Minibinder substitutions against SoxS

The target was SoxS, the superoxide response transcriptional regulator of Enterobacterales: MDEHIDQPLNIDVVAKKSGYSKWYLQRMFRTVTHQTLGDYIRQRRLLLAAVELRTTERPIFDIAMDLGYVSQQTFSRVFRRQFDRTPSDYRHRL

The starting design was a 67-residue minibinder: QPSPEAEAKVFAIFFILTDLESLWREAIRSGDEELRRIVRRQLRRARGVIANFSEEERRIFEELLRQ

Here is the predicted structure of the unmutated complex.
């Protein structure tokens, strides 16, 4: 299932394989990890963005849009909260 | 006959671990020690949960690894 390799924390995939409801899995995820699944996915997207900032020269605008942010400004704010630097500063190892 | 709670917990941790291993490969590819440190810390947390599995949970986890 090639699509699942690109999205290893797809709750629909886990629900299908396990036979548990998505609601139950989300509750158990929060119990085990002490964060909601949504928070984990958001954090994961930011880590992938950080990789892309360091490994490519893609415009920051394009990275933000590909991750589903409504604006580069929103992306930069969320990114800075996680990494204590703007995406531009992070790319330049500041 | 494993309990639903044990299976759900083990499945959740198994997929988190698989996801973190993928992120680890990306962190290595990036050459970024800060990213490696962040991912390594998360891996350590996930492995800590596994280290504290009950006998039932560990049995389920080992079966998943054989797949």
């Amino acid at each position: 299932m090639d699509e699942h390799i690109d999205q290893p924390l797809n709750i629909d995939v886990v629900a299908k394989k396990s036979g548990y409801s998505k609601w139950y899995l989300q509750r158990m995820f929060r119990t085990v990890t002490h964060q909601t699944l949504g928070d984990y996915i958001r954090q994961r997207r930011l880590l992938l963005a950080a990789v892309e900032l360091r490994t490519t020269e893609r415009p920051i605008f394009d990275i933000a849009m590909d991750l589903g942010y409504v604006s580069q400004q929103t992306f930069s704010r969320v990114f800075r909260r996680q990494f204590d630097r703007t995406p531009s500063d992070y790319r330049h190892r500041l | 006959q494993p309990s639903p709670e044990a299976e759900a917990k083990v499945f959740a941790i198994f997929f988190i671990l698989t996801d973190l291993e993928s992120l680890w490969r990306e962190a290595i590819r990036s050459g970024d020690e800060e990213l490696r440190r962040i991912v390594r810390r998360q891996l350590r947390r996930a492995r800590g949960v596994i280290a504290n599995f009950s006998e039932e949970e560990r049995r389920i986890f080992e079966e998943l690894l054989r797949q």

The site was a largely helical surface. The binder's first helix ran from target Y20, Y24 and M28, past F29, Y40 and R44, to L48 and V51. Its following loop and second helix met target Q43, A50, R54, F83, R85 and Y90. All structures and binding effects described here were computed, and none were measured. Each variant was made from, and compared with, the best design so far, called the reference.

The F15->D substitution replaced a first-helix ring that lay against target V14. Following it, the complex was predicted to be less stable. The variant had no reliable pose, probably because a short, charged side chain could not cover a nonpolar patch.

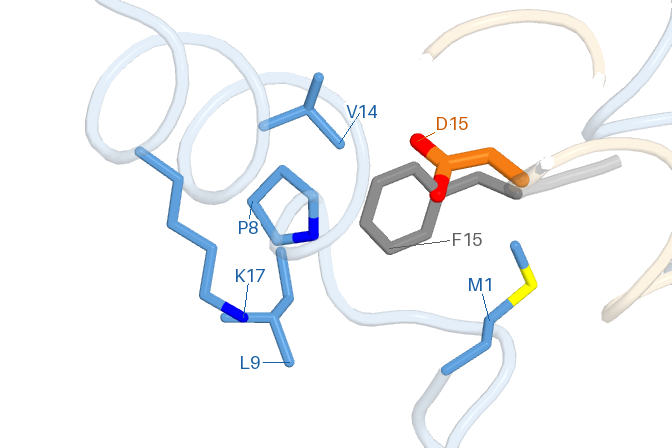
F15->D near target L9, V14 and K17, with the old side chain gray, the new one orange and target residues blue. Throughout, dashed lines are the polar contacts of just the one model drawn; a bond that most other predictions lack is treated as absent in the text.

F11->L changed a first-helix residue resting on target S18. The variant's predicted affinity was maintained, and the reference stayed. Leucine touched target V14 and Y20 instead, suggesting that an aromatic ring was dispensable here.

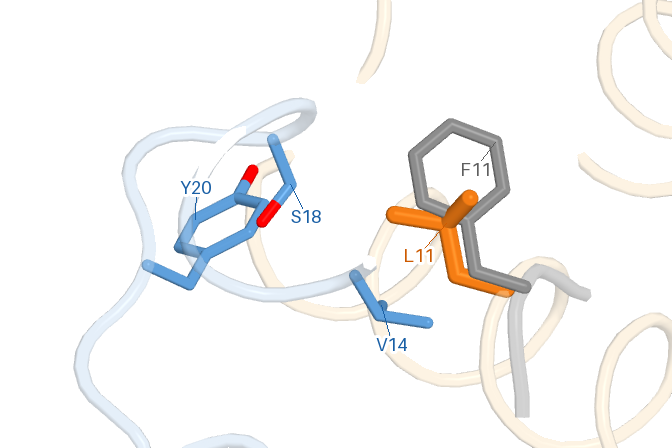
F11->L with target V14, S18 and Y20.

F11->A shortened the same side chain, while Q42->I replaced a second-helix hydrogen bond partner of target Q43. As a result, predicted affinity was lost. No dependable pose emerged. Less bulk at 11 or the missing polar group at 42 could each have been responsible.

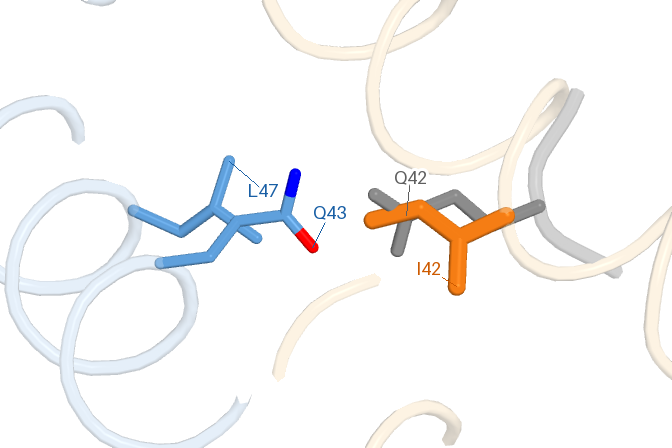
Q42->I with target Q43 and L47.

E7->D altered a residue that packed against and hydrogen-bonded to target Y20, and K9->E altered one lying on target M28 and V32. Modelled binding deteriorated, and the binder could not be placed with confidence. Aspartate may have been too short to reach Y20, or glutamate a poor replacement for lysine's long nonpolar stem.

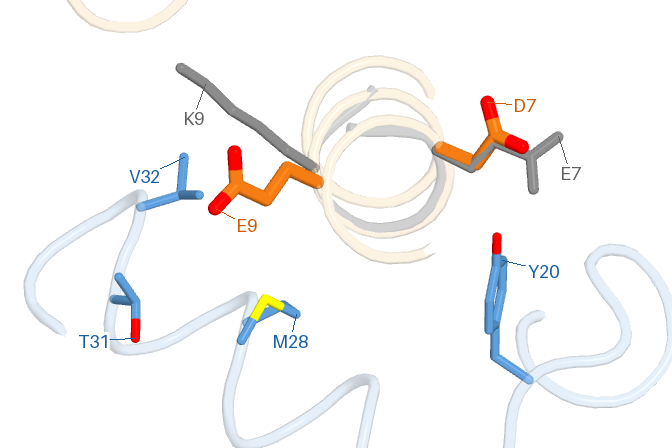
E7->D and K9->E with target Y20, M28, T31 and V32.

Q42->K exchanged the glutamine bonded to target Q43 for lysine. Per the model, it probably boosted affinity greatly, and this variant became the reference. Lysine kept the hydrogen bond, and binder S30 gained contact with target V51. These modest differences did not explain the size of the gain.

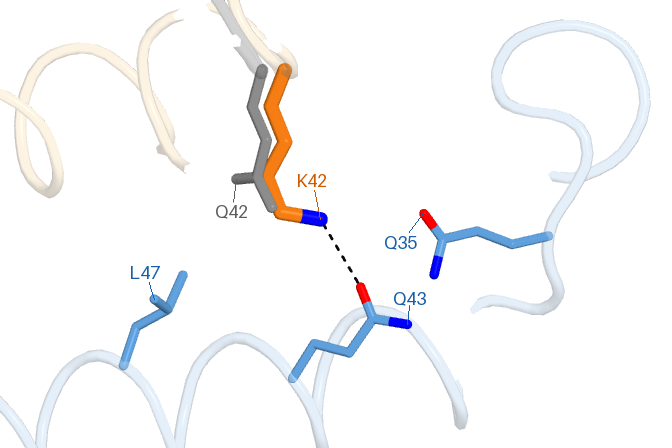
Q42->K with target Q35, Q43 and L47.

A8->Y enlarged a residue nestled among target Y20, Y24 and M28, and R29->E reversed a charge beside target T55. Following both, the modelled complex was less stable. Y8 touched target L25 and M28, while E29 had no steady partner. Some contacts formed elsewhere, but binder L23, S30 and L35 lost target R44, V51 and F83, respectively. The large ring may have displaced the helix, though its effect was not isolated.

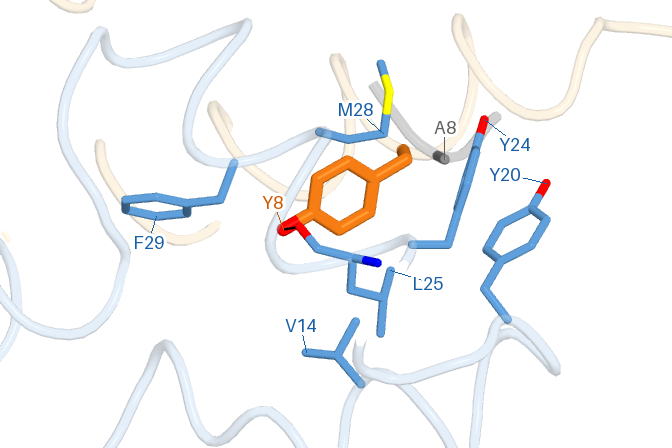
A8->Y with target Y20, Y24, L25 and M28.

S22->E changed a first-helix serine that only grazed target R44. The variant's expected affinity was about the same, and the reference was kept. Glutamate made no lasting contact, although binder F15 picked up target P8. A nearby arginine was apparently not enough to secure a salt bridge.

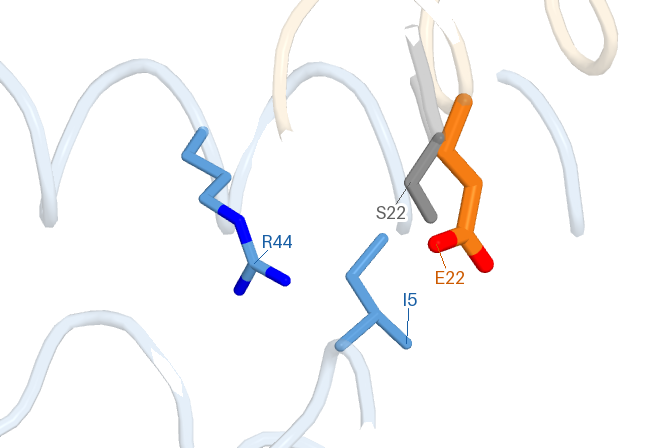
S22->E with target I5 and R44.

D19->E lengthened a residue that touched target P8, hydrogen-bonded to Y40 and formed a salt bridge with R44. Alongside it, E34->P replaced the second-helix salt bridge partner of target R85. As a result, much predicted affinity was lost, and the pose became uncertain. The extra carbon may have upset a closely fitted polar network, while proline removed a charge and could have distorted the helix.

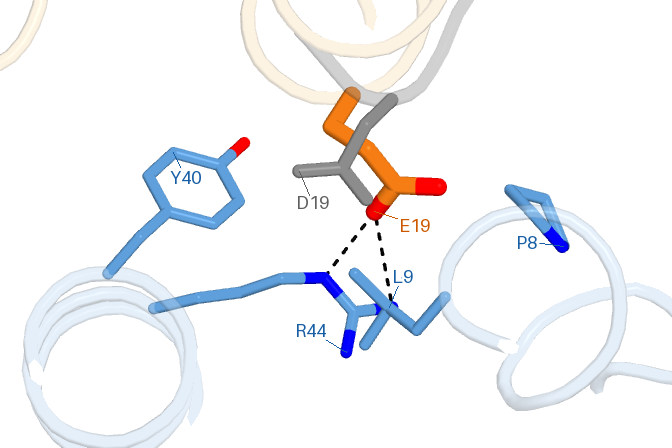
D19->E with target P8, L9, Y40 and R44.

L35->A trimmed a second-helix leucine seated against target A50, V51 and F83, and K42->L replaced the lysine bonded to target Q43. Computed binding deteriorated sharply, with no trustworthy placement of the binder. Alanine probably left a nonpolar pocket underfilled, and leucine could not hydrogen-bond through its side chain. Either could have weakened the second helix's hold.

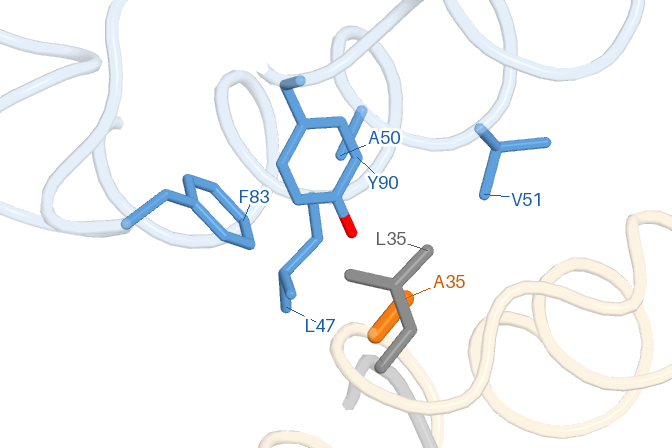
L35->A with target L47, A50, V51, F83 and Y90.

A12->V in the first helix and N52->Q in the second changed residues with no steady target contact. Per the model, the pair probably raised affinity substantially, and both were carried forward. V12 packed against target M28 and F29, while Q52 still had no regular partner. Binder K9 gained target M28, and binder E5 lost a backbone hydrogen bond to target Y24. Filling a nonpolar gap at 12 was the likelier cause, although neither substitution was tested alone.

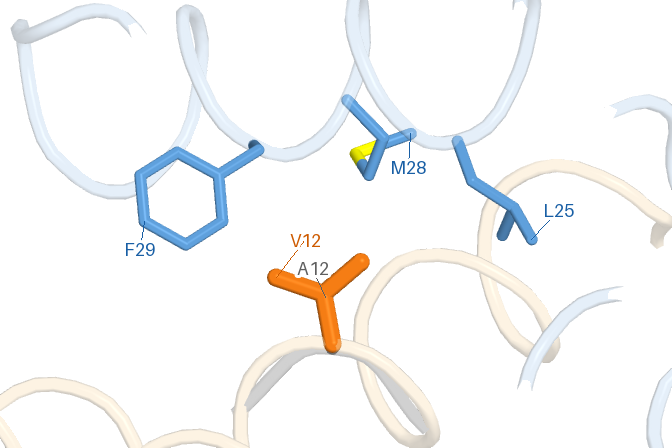
A12->V with target L25, M28 and F29.

I16->L reshaped a residue on target F29, and E26->V replaced one that brushed target L48 and V51. Following these first-helix substitutions, the complex was predicted to be more stable, and it became the reference. L16 reached target Y40 as well as F29, and V26 packed against target I5 and V51. Binder K9 and F15 also gained target V32 and K17, respectively. Both new side chains plausibly fitted their largely nonpolar surroundings better.

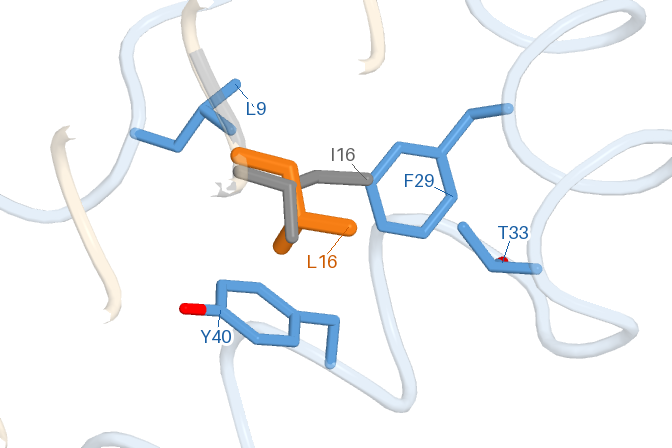
I16->L with target L9, F29, T33 and Y40.

S30->I changed a first-helix residue on target V51, and V39->M changed a second-helix residue just within reach of target L47. The variant's computed affinity decreased. I30 added target T55, M39 packed against L47, and binder E34 gained a salt bridge with target R93. However, binder F15, L23 and D32 lost packing against target L9, L48 and R54, respectively. The added bulk may have shifted the binder at the expense of established contacts.

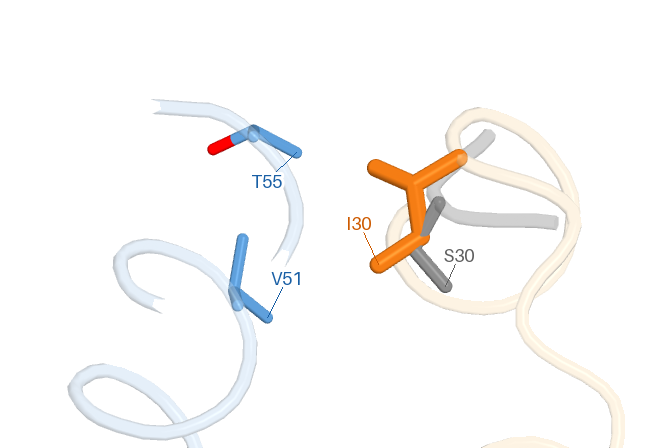
S30->I with target V51 and T55.

V12->T altered the valine on target M28 and F29, and L20->K altered a first-helix leucine on target Y40. As a result, predicted affinity fell steeply. T12 kept only F29, and K20 scarcely reached Y40. Binder E34 gained a salt bridge with target R54, but binder R25 lost one with target D2, and binder F15 left target K17. Placing a hydroxyl and a charge in the nonpolar face was probably costly, though their shares were unknown.

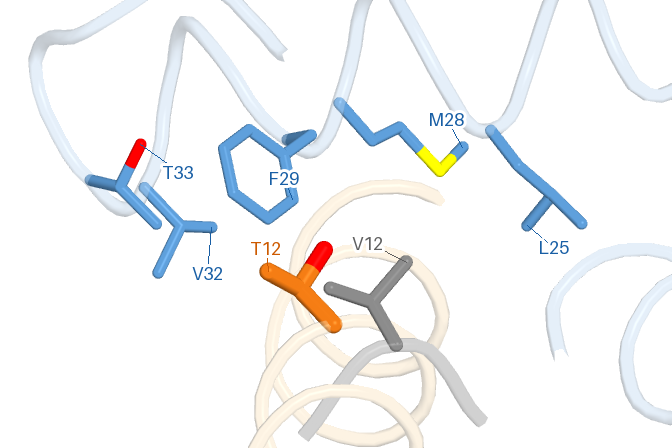
V12->T with target L25, M28, F29 and V32.

K9->P replaced the lysine on target M28 and V32, and E34->R reversed the charge paired with target R85. Predicted binding deteriorated greatly. P9 retained only M28, and R34 lay against target F83 with no salt bridge. Proline may have disrupted the first helix, and arginine was probably repelled by target R54 and R85.

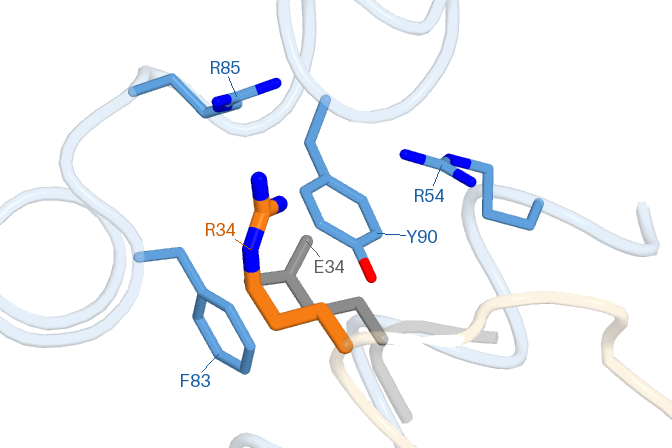
E34->R with target R54, F83, R85 and Y90.

E5->Y changed a residue in slight contact with target Y24 and M28, and T18->V changed a first-helix residue with no steady partner. Per the model, the pair probably left affinity unaltered, so neither was kept. Y5 packed against M28, V18 stayed off the target, and a few contacts with target L9 and L47 shifted. Both positions seemed peripheral enough to tolerate these changes.

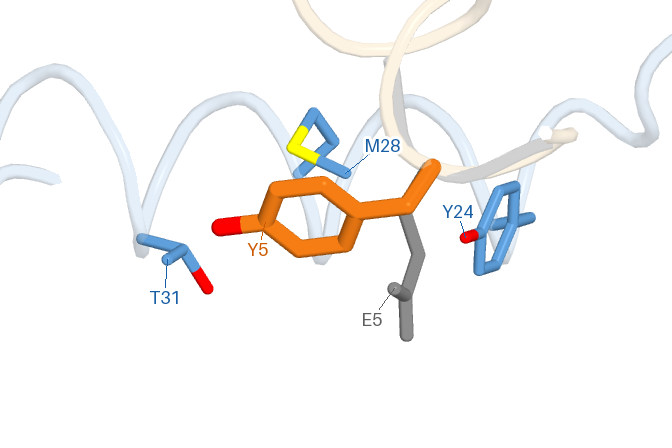
E5->Y with target Y24, M28 and T31.

F15->Y added a hydroxyl to the ring lying on target L9, V14 and K17, and L35->Y enlarged the residue against target A50, V51 and F83. Following both, the computed complex was less stable. Y15 kept only V14, and Y35 touched target L47 and V51 but left A50 and F83. Tyrosine may have been too polar at 15 or too large at 35.

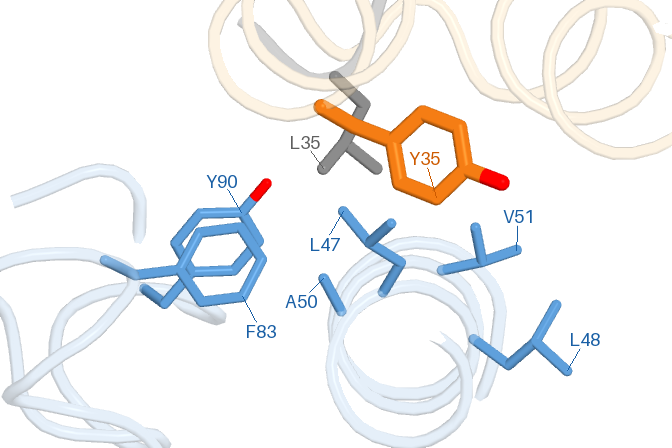
L35->Y with target L47, A50, V51 and F83.

The best design overall carried A12->V, I16->L, E26->V, Q42->K and N52->Q. It had a confidently modelled interface and was predicted to bind far better than the start: QPSPEAEAKVFVIFFLLTDLESLWRVAIRSGDEELRRIVRRKLRRARGVIAQFSEEERRIFEELLRQ

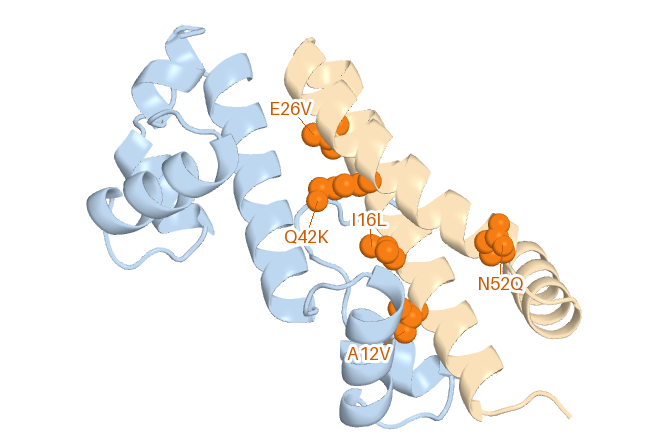
The final complex, with the target pale blue, the binder pale orange and side chains differing from the start as orange spheres.

The predictions favored a closely fitted nonpolar face on the first helix. Binder V12, L16 and L20 covered target M28, F29 and Y40, binder F15 covered target L9 and V14, and binder V26 met target I5 and V51. Position 11 accepted phenylalanine or leucine, and position 8 was best left small. On the second helix, leucine at 35 suited the pocket of target A50, V51 and F83.

The favored polar contacts were binder E7 with target Y20, binder D19 with target Y40 and R44, binder D32 and E34 with target R54 and R85, and binder K42 with target Q43. The predictions argued against polar groups at 12, 15 and 20, proline at 9 or 34, a positive charge at 34, nonpolar residues at 42, resizing 19 or 35, and extra bulk at 30 and 39. Most of these cautions came from paired substitutions, so they were less certain for any single position.